The starting design is a 123-residue nanobody that sits against helices and adjoining loops of its target, an HTH iclR-type domain-containing protein from Actinomycetes. All structures and binding effects described here are computed predictions, not experimental findings.

Target sequence: MPGVTSAQPAEPPGLAAGPRVPATDGERRALASVVRLRILRMCLYEPLTNKQIAQRLRRDPASVLHHVRTLVNHGFLQAGDPRSGPRGSREVPYRATGKSWRLDYGAPDGGPDPAADPVGDTMLQAFLDEVAQAPRGERSITRLGLQLTSEHHTELVDRLEALFREFAARPADPDGDRWSVFLEVHPDPDGDG

Starting design: EVQLVESGGGLVQAGGSLRLFCAASGFTVSDYVISWLRQAPGKRREWVALIDLEGNAYYADSVKDRFTISRDNAKNTVSLQMNSLKPEDTAIYFCARFNDSADIEDESETQYWGQGTQVTVSS

Predicted complex (target, then binder):
Amino acid sequence: MPGVTSAQPAEPPGLAAGPRVPATDGERRALASVVRLRILRMCLYEPLTNKQIAQRLRRDPASVLHHVRTLVNHGFLQAGDPRSGPRGSREVPYRATGKSWRLDYGAPDGGPDPAADPVGDTMLQAFLDEVAQAPRGERSITRLGLQLTSEHHTELVDRLEALFREFAARPADPDGDRWSVFLEVHPDPDGDG
Amino acid sequence: EVQLVESGGGLVQAGGSLRLFCAASGFTVSDYVISWLRQAPGKRREWVALIDLEGNAYYADSVKDRFTISRDNAKNTVSLQMNSLKPEDTAIYFCARFNDSADIEDESETQYWGQGTQVTVSS
Repeated sequence: MPGVTSAQPAEPPGLAAGPRVPATDGERRALASVVRLRILRMCLYEPLTNKQIAQRLRRDPASVLHHVRTLVNHGFLQAGDPRSGPRGSREVPYRATGKSWRLDYGAPDGGPDPAADPVGDTMLQAFLDEVAQAPRGERSITRLGLQLTSEHHTELVDRLEALFREFAARPADPDGDRWSVFLEVHPDPDGDG
Repeated sequence: EVQLVESGGGLVQAGGSLRLFCAASGFTVSDYVISWLRQAPGKRREWVALIDLEGNAYYADSVKDRFTISRDNAKNTVSLQMNSLKPEDTAIYFCARFNDSADIEDESETQYWGQGTQVTVSS
């Protein structure tokens, strides 16, 4: 995998090449699902069969397969070569393709539609569900109010994204714990009175 | 008003067949995941089958190859053909509506239920 360990990522292939591509409506709908986001994260770390995914979710494999198929159909998961299972069944492992990092989920025109960011809303909900179960003493929380020009706001977001991409591109630490990170930057609706 | 009404239940001998229907009103069935669930006496509710927006069908292992879920968009119904019925299939069968994004085994994500229809399979 792209665990390129250069001192500065010289843009791992696929992640830093060119601008992000706008997501289609189908791609946005595929990722606007808490359970599908959890599946995608599981398959990012290692290839998993539908049975293994279902075990981790504590769900019936067939009900999970609906979601796995949706992610495959939109290119977020890729089926690997089948392998023999313990009971002689053919088991297909699935791996995240990295496509989700190459998409821009902002509503294309925005339009007057107030629900322009269903993927972002879903990512926030998935994070809140995770936080409810996280050990209290191992959370780092920052809340910050900033006053920035449009140019400096763009710079802040770009540098934060670059930092996250750098760590995501590193090879997984063999003895490391898994951490969940969420960041949101939005206009202050009331000047944060 | 959104409603789901199940029908077609009854008493049948083991090895027999039944066809259940779920009539939907107030929404278009092809816009949602429609699922059949069942609850046997003394047991927790279990998922049986679902049909997704694209018309793909998925089945629990216990009913695979015996049950068929299908959708009739013209009649706005979902049906469950149940063949080779066994006494352990005895249950109240429910039709339920979910968003495509939902975890169908999480009760809190169910949007609407029908009242259910009783299926009894005698040995």

Residues are numbered sequentially along each chain, not by an antibody scheme. The binder's framework residue W47 rests on target D60, A62 and S63. In CDR2, L50, D52 and Y58 gather around target H66, while the CDR3 stretch from D100 to E105 meets target S33, R36, R59, D60, S63, H66 and H67. Each mutation is made on the best design so far and compared with it.

The first design carries S101I in CDR3, where the serine lies against target S33 and forms a backbone hydrogen bond to it. The predicted verdict is a large loss, and the starting design is kept. The variant cannot be placed on the target with confidence, so its contacts are unknown. A branched side chain may be too bulky for a point where the loop runs so close to the target.

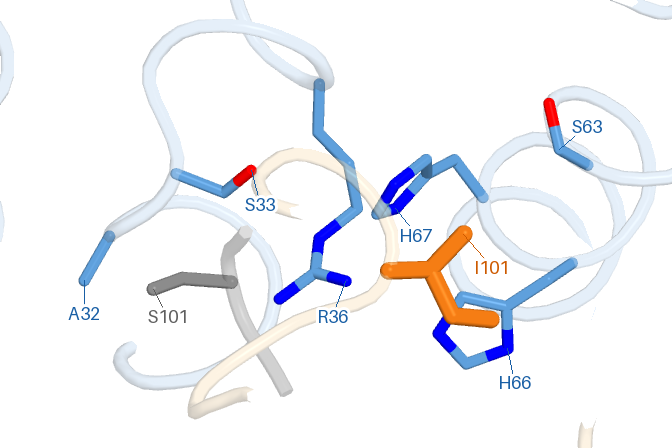
S101I laid onto the earlier design's pose, with the old side chain in gray, the new one in orange and target residues, including S33, R36 and H67, in blue. Each close-up shows one of several predicted models, with close polar atoms joined by dashes; the discussion ignores those that don't recur across predictions.

E105D shortens a CDR3 glutamate that touches target R59 and D60 and hydrogen-bonds to target S63 and the D60 backbone. Modelling suggests much poorer binding, so E105 stays. No reliable pose emerges. Aspartate keeps the charge but is one methylene shorter, and it probably cannot reach the same hydrogen-bond partners.

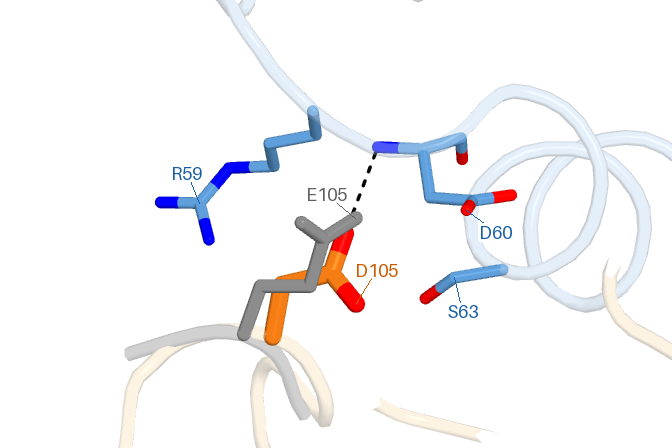
E105D beside target R59, D60 and S63.

S101K puts a long, positively charged side chain in place of the serine that contacts target S33. Its predicted effect is to reduce binding sharply, and it is not carried forward. The model finds no dependable arrangement for the complex. Lysine may crowd the site, and its charge could also be unwelcome near target R36.

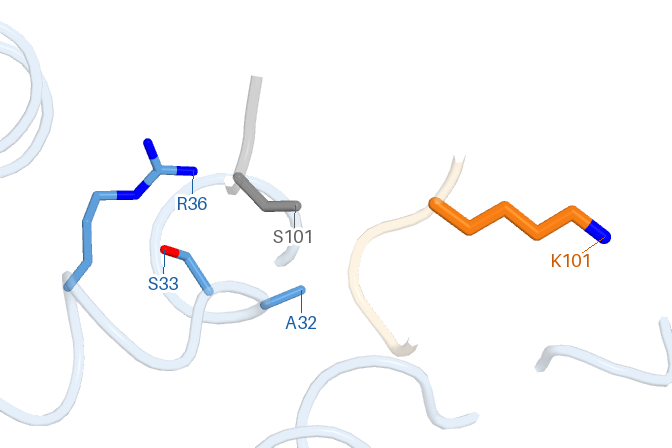
S101K laid onto the earlier design's pose, near target A32, S33 and R36.

Y58K replaces the CDR2 tyrosine that lies across target L65, H66 and R69. With lysine in place, the binder is expected to hold the target far more loosely, so Y58 is retained. The bound position is too uncertain to show new contacts. A flexible chain is probably a poor substitute for the broad ring, and it would bring a positive charge close to target R69.

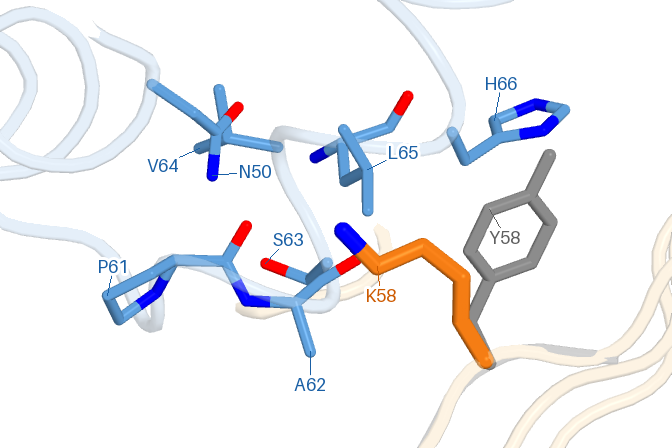
Y58K laid onto the earlier design's pose, with target residues including A62, L65 and H66.

S101N exchanges the serine beside target S33 for a somewhat larger residue that is still polar and neutral. In the model, the variant behaves as a severely compromised binder, and the starting design remains the best so far. It yields no trustworthy pose. Since asparagine can still form hydrogen bonds, size is a likelier problem than polarity.

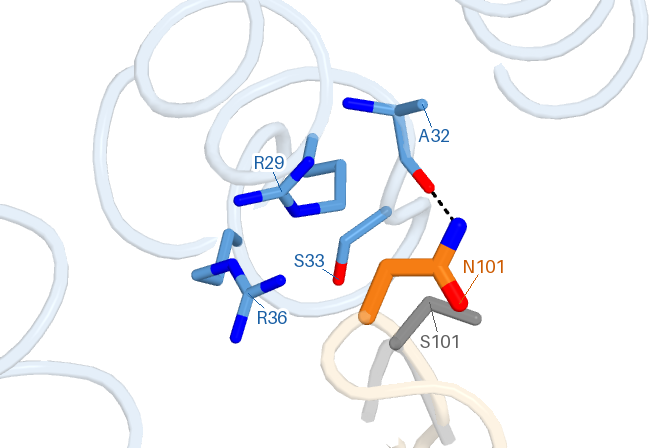
S101N among target R29, A32, S33 and R36.

V33R changes a valine in the binder's CDR1 that only grazes target H66. The computed result is a large loss, and the valine is kept. The complex is not predicted clearly enough to show why. One possibility is that arginine intrudes on the binder residues around target H66 while adding positive charge near target R36.

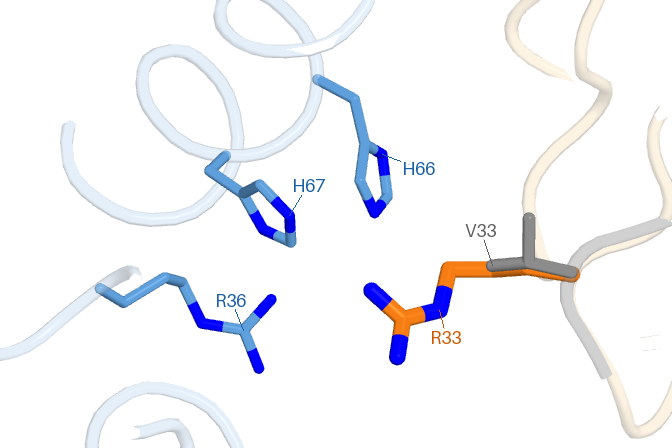
V33R laid onto the earlier design's pose, near target R36, H66 and H67.

S101G removes the side chain of the serine that rests on target S33 and bonds to it through the backbone. The prediction points to much better binding, and this becomes the best design so far. G101 keeps the backbone hydrogen bond but gives up the packing, and binder D100 loses a side-chain hydrogen bond to target H66, so the contacts alone do not explain the gain. Given the results for isoleucine, lysine and asparagine, the position may have little room for a side chain, or may need a backbone conformation that glycine adopts most easily.

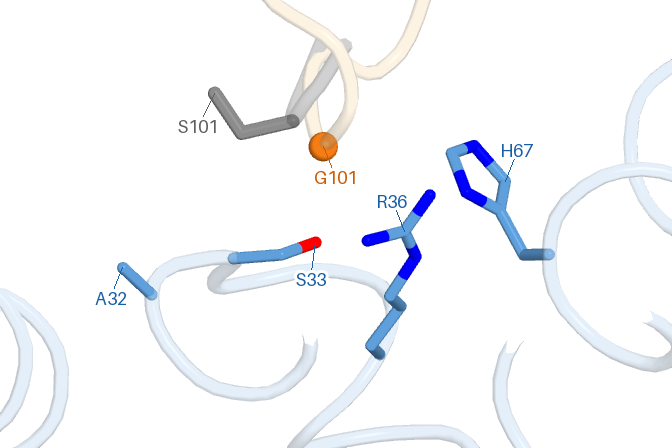
S101G with target A32, S33, R36 and H67.

On the design that now carries G101, D103E lengthens a CDR3 aspartate that contacts target V35 and forms a salt bridge with target R59. The modelled effect is a steep drop in binding, so D103 stays. The variant has no convincing placement on the target. Because the charge is unchanged, the result suggests that the fit beside the arginine depends on the shorter side chain.

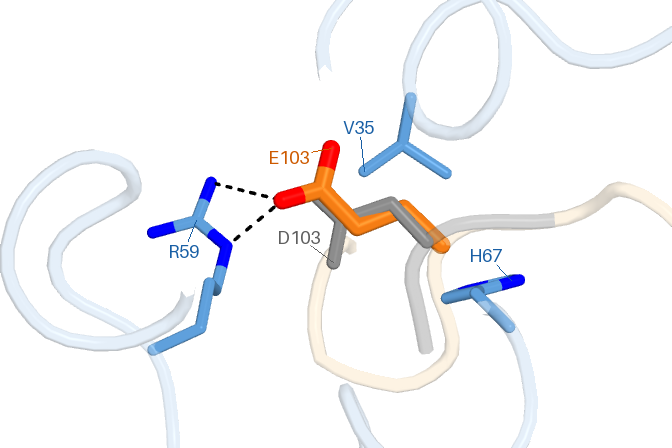
D103E next to target V35, R59 and H67.

D100N neutralizes a CDR3 aspartate that forms a salt bridge with target R36 and backbone hydrogen bonds with target R36 and H66. Once the amide replaces the acid, the binder is predicted to bind more loosely, and the mutation is set aside. N100 still hydrogen-bonds to the arginine, but the salt bridge and the backbone bonds are gone. The two side chains are similar in shape, which points to the negative charge as the useful feature.

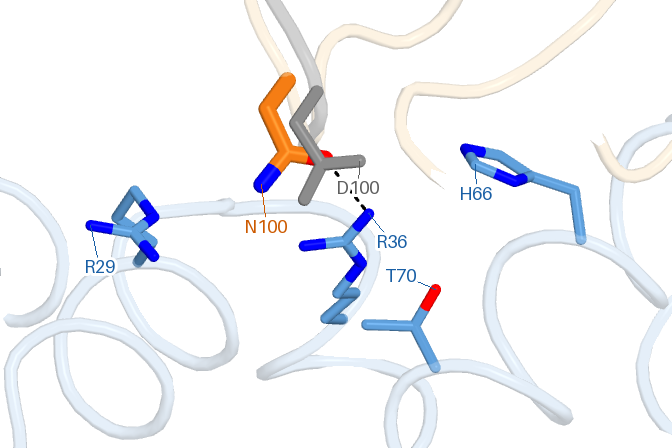
D100N with target R29, R36, H66 and T70.

L50S puts a small polar residue in place of the CDR2 leucine that leans on target H66. The variant is modelled as a much weaker binder, and L50 is kept. S50 makes no lasting contact with the target. Binder D52 also comes away from H66, and binder D100 loses its salt bridge and backbone bond to target R36. New backbone bonds, from binder D61 to target D60 and from binder G101 to target R36, do not compensate, nor does contact between binder D103 and target H67. The spread of these changes suggests that leucine helps hold the surrounding interface in position.

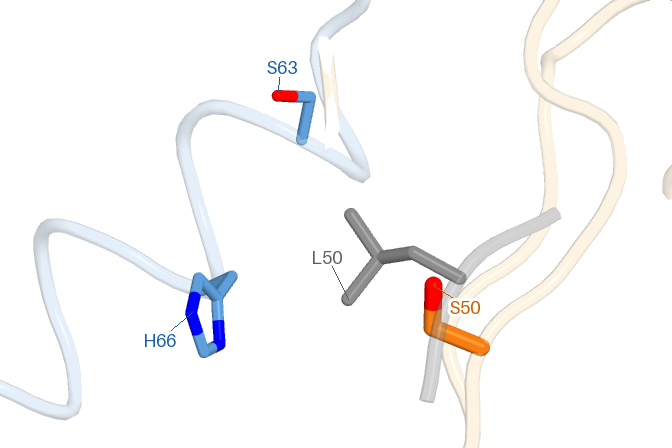
L50S facing target S63 and H66.

D52I swaps the CDR2 aspartate that sits against target H66 for a branched hydrophobic residue. The predicted verdict is a heavy loss, leaving the S101G design as the best so far. I52 still touches the histidine, but binder D100 loses its backbone hydrogen bonds to target R36 and H66. A small polar residue here may help CDR3 seat properly alongside.

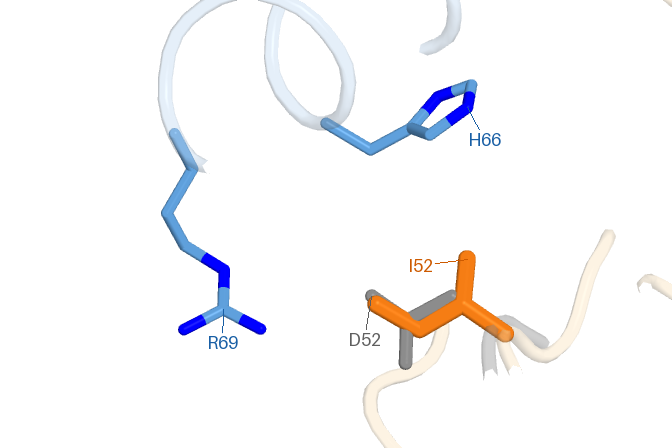
D52I near target H66 and R69.

D52L replaces the same aspartate, in contact with target H66, with a hydrophobic residue that branches farther from the backbone. Modelling indicates far poorer binding, and D52 is retained. No pose is reliable enough to read contacts from. Together with the isoleucine result, this implicates added bulk or lost polarity more than the position of the branch.

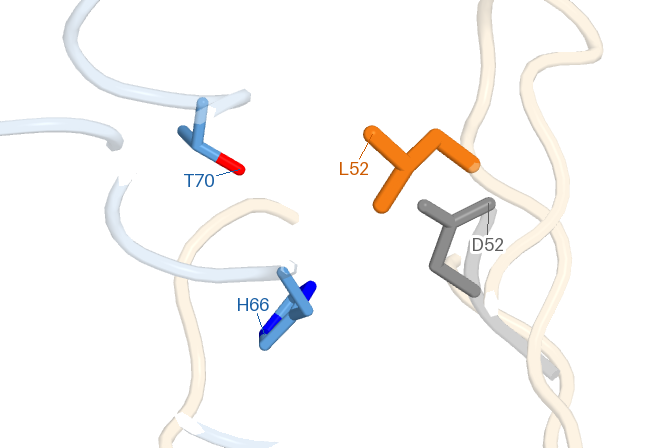
D52L near target H66 and T70.

E105Y introduces an aromatic ring in place of the glutamate that lies along target R59 and hydrogen-bonds to target S63 and the D60 backbone. Relative to the best design so far, its predicted effect is to reduce binding, so E105 stays. Y105 keeps the contact with R59 but makes neither hydrogen bond. Binder A102 also loses its backbone bond to target H67, and binder I104 leaves target S63. With aspartate also disfavored, the position appears to need both the carboxylate and the reach of glutamate.

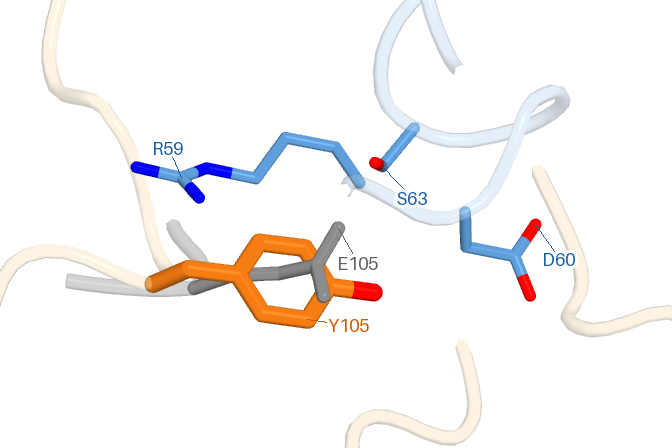
E105Y beside target R59, D60 and S63.

I104F places an aromatic side chain at the CDR3 position where isoleucine touches target S63. With this mutation, the binder is expected to bind more tightly, and the design carrying both G101 and F104 becomes the best so far. The ring lies against target H66 and H67, and binder D52 and D100 each gain a hydrogen bond to H66. Binder L50 no longer packs against that histidine, nor binder Y58 against target R69. The flat ring probably suits the two imidazoles, and the added hydrogen bonds may also contribute.

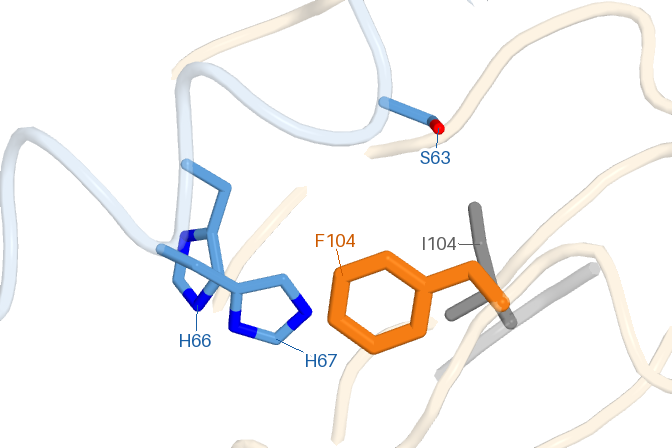
I104F with target S63, H66 and H67.

F104M trades the ring resting on target H66 and H67 for a flexible hydrophobic chain. The variant behaves as a weaker binder in the model, and F104 is kept. M104 only brushes the histidines, and the return of binder L50 to target H66 and of binder Y58 packing to target R69 does not make up for it. As both methionine and isoleucine rank below phenylalanine, aromatic shape seems to matter beyond hydrophobicity alone.

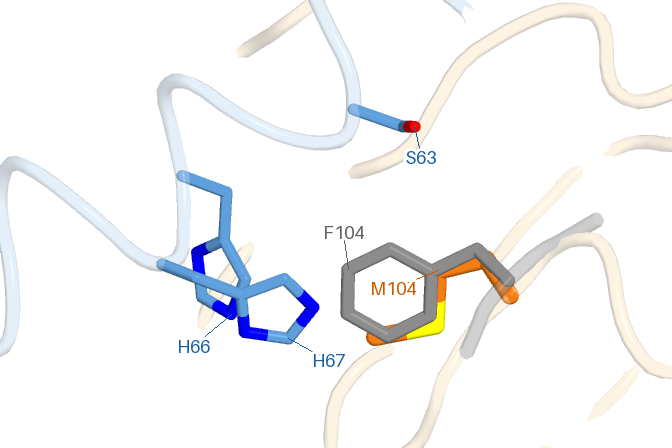
F104M with target S63, H66 and H67.

The best design overall carries S101G and I104F. It is predicted to bind far better than the starting design, and its modelled interface is moderately confident.

Final design: EVQLVESGGGLVQAGGSLRLFCAASGFTVSDYVISWLRQAPGKRREWVALIDLEGNAYYADSVKDRFTISRDNAKNTVSLQMNSLKPEDTAIYFCARFNDGADFEDESETQYWGQGTQVTVSS

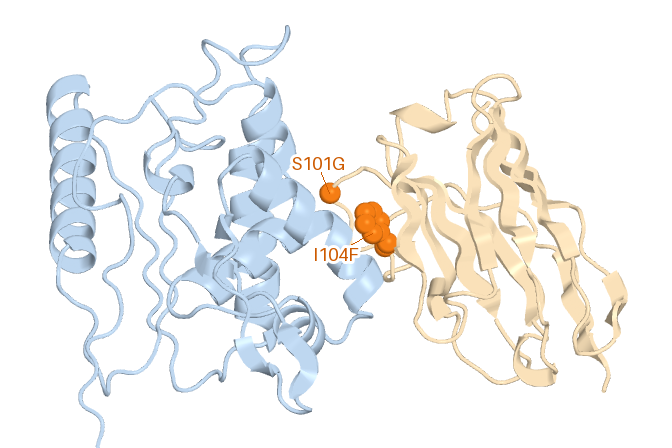
The whole final complex, with the target in pale blue, the binder in pale orange and the changed positions, S101G and I104F, as orange spheres.

Against this target, the predictions favor a CDR3 with acidic side chains of specific lengths. Binder D100 pairs with target R36, binder D103 pairs with target R59, and binder E105 reaches target S63 and the D60 backbone. Between these acids, glycine is preferred at position 101, beside target S33, and phenylalanine at position 104, against target H66 and H67. The backbone of binder A102 adds a hydrogen bond to H67.

In CDR2, the predictions favor aspartate at position 52 to hydrogen-bond with target H66, and tyrosine at position 58 to cover target A62, L65 and H66 and bond with R69. Leucine is preferred to serine at position 50, although it does not pack against the target in the final design. Framework W47 covers target D60, A62 and S63, but no substitution tests its importance.

The changes to avoid, by these predictions, are larger side chains at binder position 101, positive charges at 33, 58 or 101, and branched hydrophobic residues at 52. Removing the carboxylate at 100 or 105 is also expected to weaken binding, and even exchanging aspartate and glutamate at 103 or 105 carries a large predicted cost.